Biochemist: Which surface does the binder cover on this target, a bacterial ASCH domain-containing protein?

The target sequence: MRVMRIRRPSYDAIMAGQKTLEVRVGYDHIKRYQGGEVIQLETSGASATLRIKAIRTYANFEEMLAVEEWQKIAPDAGDASTALRLIREIYPPEKEALGVYVFEVEPVTD

The starting antibody Fv: VH: EVQLVESGGGVVQPGRSLRLSCAASGFTYKVYALHWVRQAPGRGLEWVAVIYIVIGSTHYVDSVKGRFTISRDNSKNTLYLQMNSLRAEDTAVYFCASQHRKDGITETYWGQGTLVTVSS VL: DIQMTQSPSSLSASVGDRVTITCRASQSVLQFLNWYQQKPGKAPNLLIFAASNLQSGVPSRFSGSGSGTEFTLTISSLQPEDFAAYYCLQYQAYPYTFGQGTRLEIK

Computed backbone of the complex, before any changes:
Amino acid sequence: MRVMRIRRPSYDAIMAGQKTLEVRVGYDHIKRYQGGEVIQLETSGASATLRIKAIRTYANFEEMLAVEEWQKIAPDAGDASTALRLIREIYPPEKEALGVYVFEVEPVTD
Amino acid sequence: EVQLVESGGGVVQPGRSLRLSCAASGFTYKVYALHWVRQAPGRGLEWVAVIYIVIGSTHYVDSVKGRFTISRDNSKNTLYLQMNSLRAEDTAVYFCASQHRKDGITETYWGQGTLVTVSS
Amino acid sequence: DIQMTQSPSSLSASVGDRVTITCRASQSVLQFLNWYQQKPGKAPNLLIFAASNLQSGVPSRFSGSGSGTEFTLTISSLQPEDFAAYYCLQYQAYPYTFGQGTRLEIK
Repeated sequence: MRVMRIRRPSYDAIMAGQKTLEVRVGYDHIKRYQGGEVIQLETSGASATLRIKAIRTYANFEEMLAVEEWQKIAPDAGDASTALRLIREIYPPEKEALGVYVFEVEPVTD
Repeated sequence: EVQLVESGGGVVQPGRSLRLSCAASGFTYKVYALHWVRQAPGRGLEWVAVIYIVIGSTHYVDSVKGRFTISRDNSKNTLYLQMNSLRAEDTAVYFCASQHRKDGITETYWGQGTLVTVSS
Repeated sequence: DIQMTQSPSSLSASVGDRVTITCRASQSVLQFLNWYQQKPGKAPNLLIFAASNLQSGVPSRFSGSGSGTEFTLTISSLQPEDFAAYYCLQYQAYPYTFGQGTRLEIK
């Protein structure tokens, strides 16, 4: 089972059902995930099991935010322009150029 | 249903301006990007510009930067291309195109094109 | 700008032939490449998006493959209605750029 590490606020937003979309760039390890895969989501002091419902790819964050609901990516951003700015603070242009991967995820329930 | 109709083409002298319009109908809530693409007579396709609906950002091919402006009506029914300082090499059929998301699938729709001829 | 080079520039083929058209990028465009068909006097029509995904309503005889710098559009059994121009488009980086086109003529 692959492990995906995430910051605590994003972990909490996923577990609260507010965030369903996780954004990454095209590092080699990111490209290995598959739709339908069950993964372990980890943060400091917590972990959960998620299912990857779908993986979508985009050439850049502008295209991604034109298609995806920014509220499901960054629920506290307030608007799409702020979500874009926040994501680009994490990923500089050379990382964005690797391609954008959106993971649609849901907690696995028993 | 989705229908795009370009207008505003014509014959103009170099250095003049034209404004192209693309009237849209039958759209769902899922339009996310609008493009202009041109084709010189007997030549291939050239991408000109894009506007993204939610972000409002725009991008242009280098040959038109500073001369052309892509925009849309606040009512979101009409796409525009303001073309200033026209040159002979801008002569082309201009197509508008829209990108839509429908049930997780991207679809693209095109207008019929409008001819712009720049000549003395 | 990323240069897109198609080959061949033109070809003639018979109904039933397998046809391949290639597109080469001057730098990697990852999978961000579309294929379009354009019939005379008409707007282009999307065939393949993201290198290999068949657009809804496009016949299954069309397929796309490749990534990075080398891409191929294949028509597995040519039909009379496939007489057209074909273009690749990269959208990895602005400005988006088309290949110069391939004119397919039916014998």

Structural biologist: The heavy chain lies over a helical patch, including target Glu62, Ala66, Val67 and Leu84. The light chain covers the neighboring stretch around Tyr58 and Ala59, plus Ala97 to Gly99. Numbering is sequential along each chain. All structures and effects here are computed, not measured.

Biochemist: We take the starting design as the reference. What about heavy I55F with light Y94I?

Structural biologist: Heavy Ile55 rests against target Leu65, Ala80 and Leu84, while light Tyr94 only grazes Asn60 and Glu62. Predicted affinity is far lower. The variant has no reliable placement on the target. A phenyl ring may crowd that hydrophobic patch, but either mutation could be responsible.

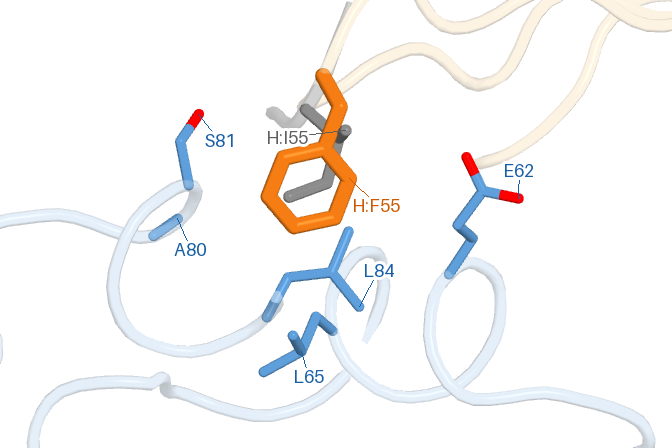
Heavy I55F near target Leu65, Ala80 and Leu84, with the old side chain gray, the new one orange and target residues blue. Each close-up shows one of several predicted models, with close polar atoms joined by dashes; a bond that most other predictions lack is treated as absent in the text.

Biochemist: And heavy Y52V with heavy V54I?

Structural biologist: Tyr52 lies against target Glu62 and Ala66, and Val54 brushes Leu65, Ala66 and Ala80. The pair is computed to be unfavorable. Ile54 settles against Ala66, but Val52 hardly reaches its partners, and light Phe32 loses Gly99. The added methyl may not make up for the missing ring, though the two effects aren't separated.

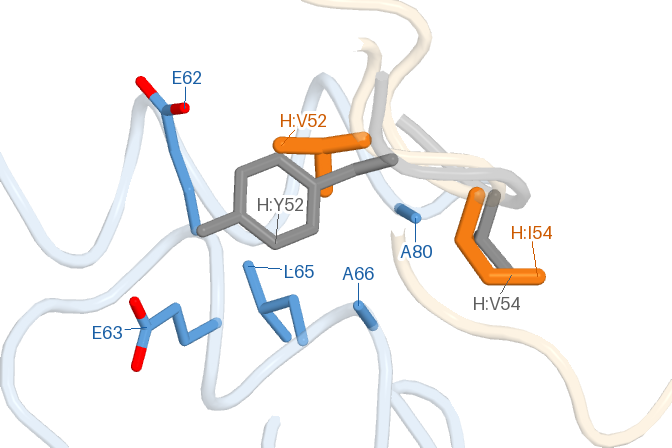
Heavy Y52V and V54I beside target Glu62, Leu65 and Ala66.

Biochemist: What does heavy H59N do?

Structural biologist: His59 hydrogen-bonds to target Glu62. Replacing it is predicted to weaken binding greatly, leaving no trustworthy pose. Asparagine can donate hydrogen bonds too, but it is shorter, so I infer that the carboxylate needs histidine's reach or geometry.

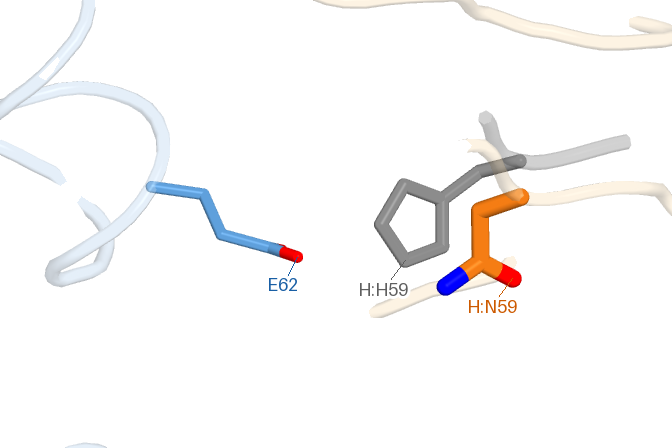
Heavy H59N beside target Glu62.

Biochemist: How about light F32V with light Y91W?

Structural biologist: Phe32 covers target Tyr58, Ala59 and Gly99, and Tyr91 also meets Ala59. This is a large predicted loss, and the binding geometry becomes uncertain. Valine could leave a gap, or tryptophan could crowd Ala59.

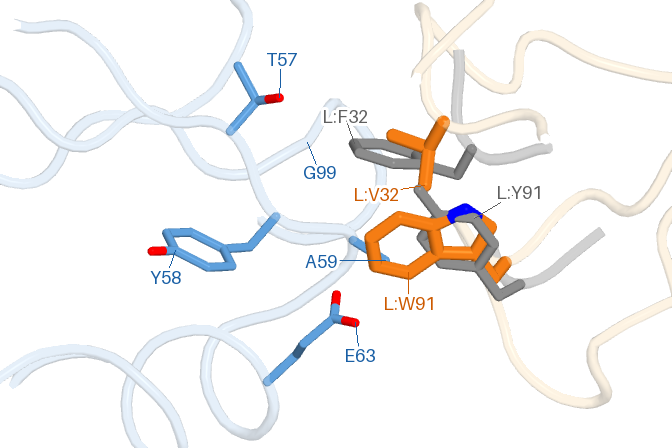
Light F32V and Y91W near target Tyr58, Ala59 and Gly99.

Biochemist: What happens with light L30I and light F32H?

Structural biologist: Leu30 leans on target Leu98, next to the patch under Phe32. The variant is computed to be strongly unfavorable, with no dependable pose. Histidine keeps a ring but is smaller and more polar, while isoleucine moves the branch point at position 30. Either might spoil the fit.

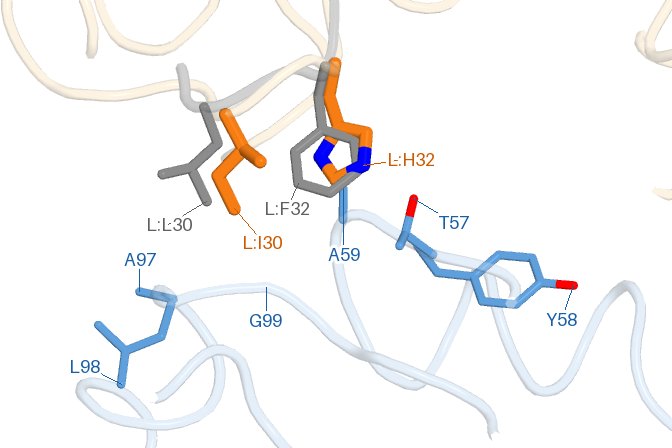
Light F32H and L30I near target Tyr58, Ala59 and Leu98.

Biochemist: And heavy Y52F with light F32L?

Structural biologist: These alter the rings contacting target Glu62 and Ala66 on the heavy side, and Tyr58, Ala59 and Gly99 on the light. Predicted affinity falls sharply, and the complex can't be modelled convincingly. One mutation removes a hydroxyl and the other a flat aromatic face, so the cause is ambiguous.

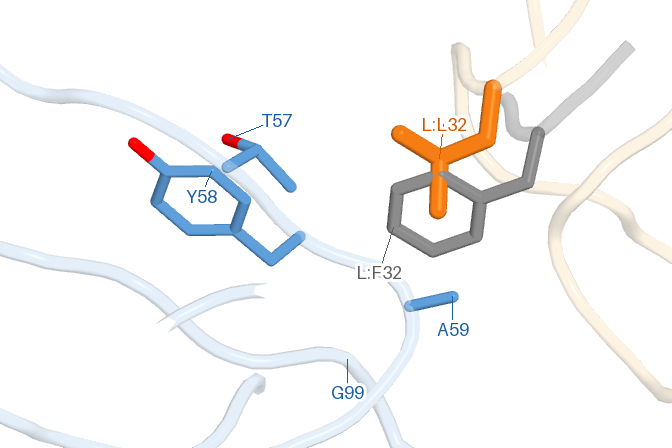
Light F32L beside target Tyr58, Ala59 and Gly99.

Biochemist: What about heavy V54T with light F32H?

Structural biologist: Val54 sits at the fringe of target Leu65, Ala66 and Ala80, whereas Phe32 lies firmly on its patch. The predicted loss is large, with no credible pose. Both variants carrying F32H fare this way, which casts suspicion on it without isolating it.

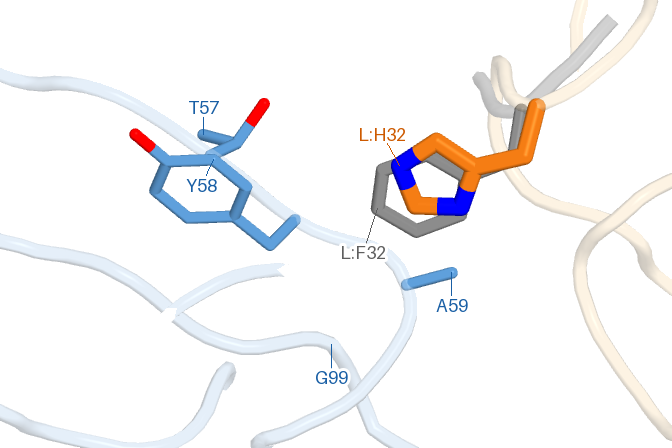
Light F32H beside target Tyr58, Ala59 and Gly99.

Biochemist: How does heavy I55P with light F32L fare?

Structural biologist: Ile55 contacts target Leu65, Ala80 and Leu84, and Phe32 spans Tyr58, Ala59 and Gly99. Together the mutations are predicted to weaken binding severely. No reliable pose emerges. Proline could distort CDR-H2, and leucine may cover less surface than the ring.

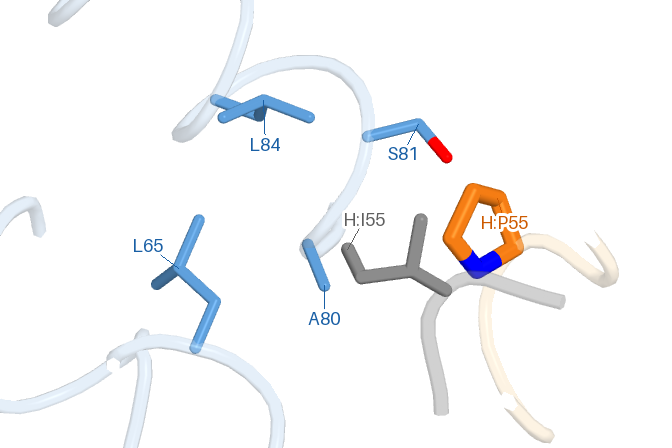
Heavy I55P, with the variant laid onto the reference pose, near target Leu65, Ala80 and Leu84.

Biochemist: What about heavy I55L with heavy E107K?

Structural biologist: Ile55 occupies that same hydrophobic patch, and Glu107 in CDR-H3 has no steady target contact. Predicted affinity is higher, so this becomes the reference. Leu55 keeps Ala80 and Leu84 and trades Leu65 for Glu62, while Lys107 stays clear of the target. Leucine's shape may fit better, or the charge reversal may suit this acidic surface from a distance.

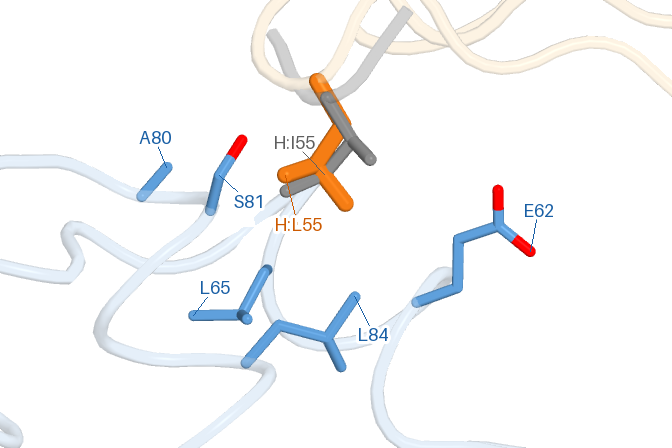
Heavy I55L among target Glu62, Leu65, Ala80 and Leu84.

Biochemist: From there, what of heavy L55M with light Y91I?

Structural biologist: Leu55 contacts target Glu62, Ala80 and Leu84, and Tyr91 now just skims Ala59 and Glu63. The result is a predicted loss. Met55 lets go of Ala80 and Ile91 remains marginal, although light Gln31 gains a hydrogen bond to Thr57. Flexible methionine may fill the patch less snugly, but the lost tyrosine could matter too.

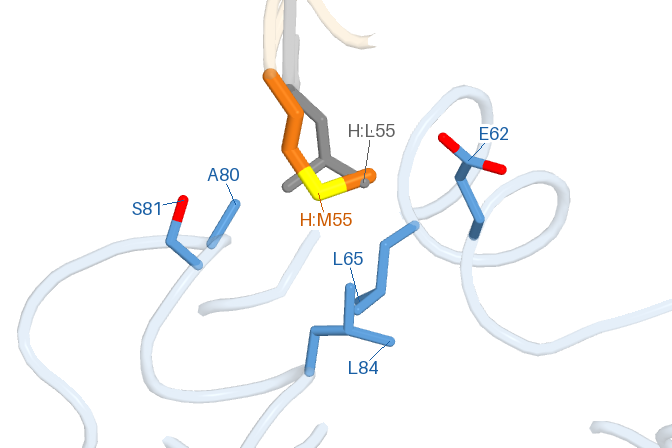
Heavy L55M near target Glu62, Ala80 and Leu84.

Biochemist: And heavy Y52V with light A93S?

Structural biologist: In this reference Tyr52 touches target Glu62, Glu63 and Ala66, while Ala93 has no lasting contact. Predicted affinity is about the same, and the reference stays. Val52 retains only Glu62, and Ser93 adds no contact. However, heavy Val54 closes onto Ala66, and heavy Leu55 picks up Leu65 and Ser81. Those neighbors may compensate, so the ring looks dispensable in this setting.

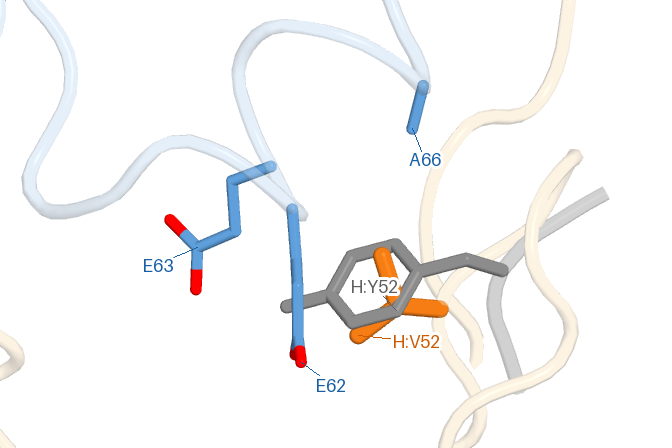
Heavy Y52V beside target Glu62, Glu63 and Ala66.

Biochemist: What does light Q92K do?

Structural biologist: Gln92, which bonds to the backbone of target Ala97 in the starting design, only grazes Ala59 and Ala97 in the reference. The mutation is predicted to strengthen binding and is carried forward. Lys92 hydrogen-bonds to that backbone, and light Gln31 gains a bond to Thr57. A long side chain ending in a charged donor probably reaches the carbonyl more readily.

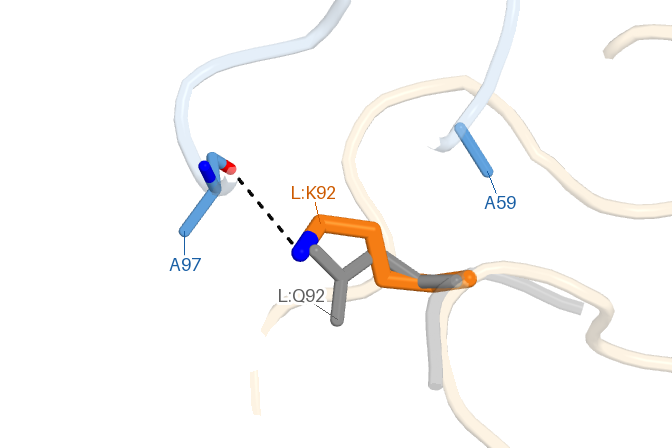
Light Q92K near target Ala59 and Ala97.

Biochemist: What about light F32I alone?

Structural biologist: Phe32 currently covers target Thr57, Tyr58, Ala59 and Gly99. Predicted affinity is much lower. Ile32 holds only Ala59, light Leu30 loses Leu98, and light Gln31 loses Thr57. Hydrophobicity alone seems insufficient: the broad ring probably seats the whole loop. That fits the earlier variants with valine, leucine or histidine here.

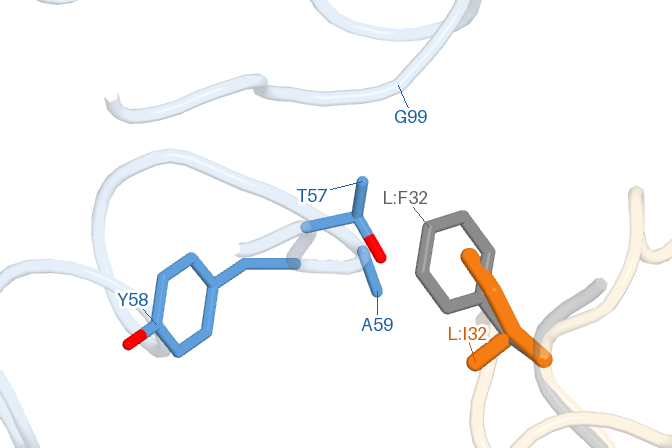
Light F32I beside target Thr57, Tyr58, Ala59 and Gly99.

Biochemist: How about heavy S57V with light Q31F?

Structural biologist: Both old residues make hydrogen bonds, Ser57 to target Glu62 and Gln31 to Thr57. The combination is computed to be highly unfavorable. Val57 scarcely meets Glu62, heavy His59 no longer nestles against it, and Phe31 simply rests on Thr57. Nonpolar replacements likely leave those polar groups unsatisfied, though I can't divide the cost between them.

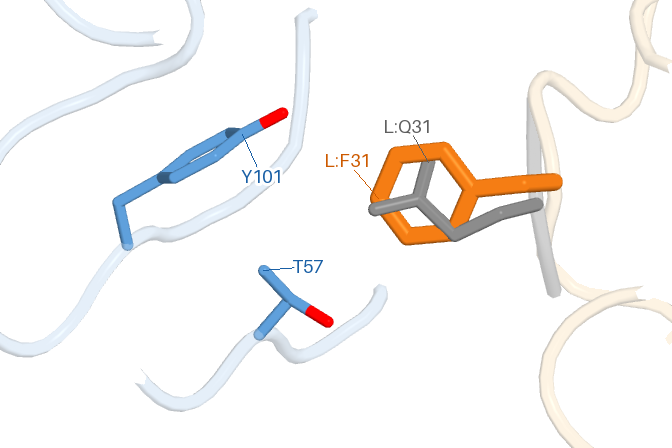
Light Q31F near target Thr57 and Tyr101.

Biochemist: And heavy H100Q with heavy K102R?

Structural biologist: Neither CDR-H3 residue touches the target consistently. The pair brings a predicted gain and joins the reference. Gln100 and Arg102 make no steady contacts either, so contacts don't explain it. They flank heavy Arg101 and might influence how the loop presents it, but that is conjecture.

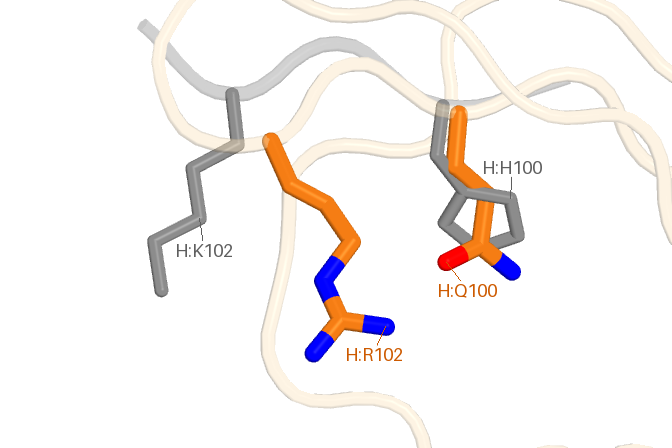
Heavy H100Q and K102R, with no target residue close enough to be drawn.

Biochemist: What happens with heavy R101K and light Y96I?

Structural biologist: Arg101 lies against target Val67, hydrogen-bonds to its backbone and forms a salt bridge with Glu68, though it sits near the like-charged Arg56. Tyr96 hydrogen-bonds to Glu63. Predicted affinity is essentially unchanged, so the reference stands. Lys101 keeps the Val67 and Glu68 interactions without the close approach to Arg56. Ile96 loses its bond, while light Tyr91 gains Glu63 and light Phe32 regains Gly99. These changes may offset one another.

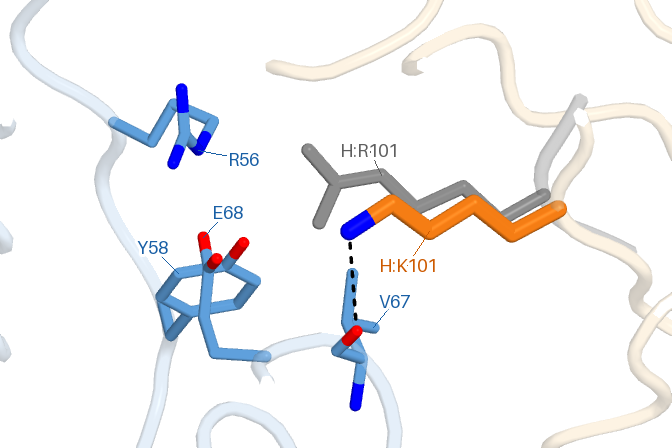
Heavy R101K near target Arg56, Val67 and Glu68.

Biochemist: What does heavy L55V do?

Structural biologist: Leu55 bridges target Glu62, Ala80 and Leu84. This is a large predicted loss. Val55 gives up all three and touches only Leu65. Isoleucine also branches near the backbone yet reaches Ala80 and Leu84, so the likely problem is that valine is one carbon too small.

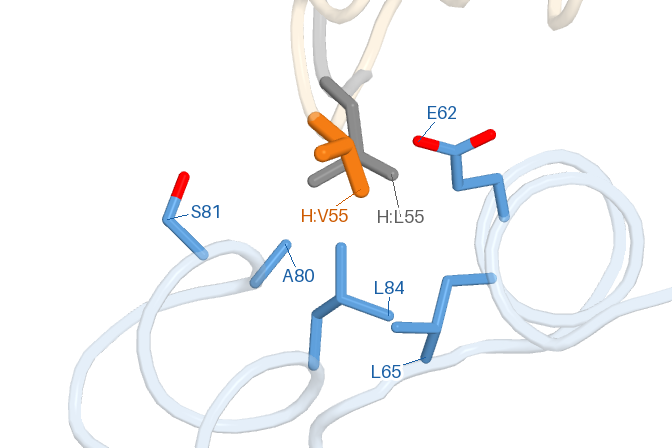
Heavy L55V among target Glu62, Leu65, Ala80 and Leu84.

Biochemist: Which design is best overall?

Structural biologist: The one carrying heavy I55L, H100Q, K102R and E107K with light Q92K. Its predicted affinity is far higher than the starting design's, and its interface is modelled with confidence.

Its sequence: VH: EVQLVESGGGVVQPGRSLRLSCAASGFTYKVYALHWVRQAPGRGLEWVAVIYIVLGSTHYVDSVKGRFTISRDNSKNTLYLQMNSLRAEDTAVYFCASQQRRDGITKTYWGQGTLVTVSS VL: DIQMTQSPSSLSASVGDRVTITCRASQSVLQFLNWYQQKPGKAPNLLIFAASNLQSGVPSRFSGSGSGTEFTLTISSLQPEDFAAYYCLQYKAYPYTFGQGTRLEIK

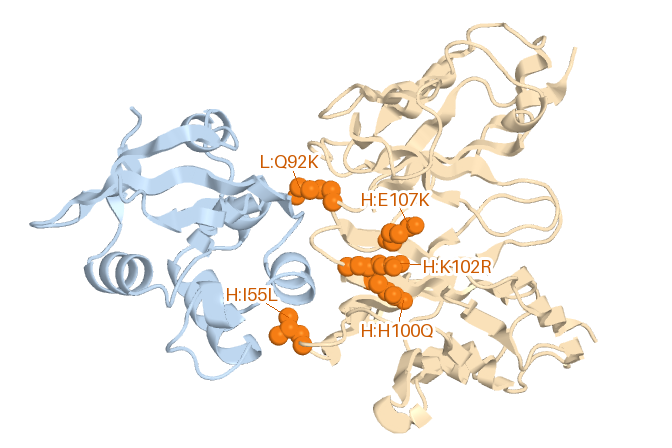
The final complex, with the target pale blue, the binder pale orange and side chains that differ from the start as orange spheres.

Biochemist: So what does this target want from a binder?

Structural biologist: The predictions favor two nonpolar anchors: phenylalanine at light 32, over target Thr57 to Ala59, and leucine or a similarly sized side chain at heavy 55, reaching Ala80 and Leu84. Light Leu30 on Leu98 and heavy Tyr32 on Ala66 and Val67 extend the contact.

Around these, they favor well-placed donors: heavy His59 and Ser57 for Glu62, light Gln31 for Thr57, and light Lys92 for the Ala97 backbone. Heavy 101 suits a long, positive side chain reaching Val67 and Glu68. Heavy Tyr52 and light Tyr96 bond to Glu63, but each can be replaced in at least one combination without a predicted loss.

The clearest things to avoid, each computed to be very unfavorable on its own, are exchanging the ring at light 32 for an aliphatic side chain, shrinking heavy 55 and shortening heavy 59. Making heavy 57 and light 31 nonpolar together is also disfavored.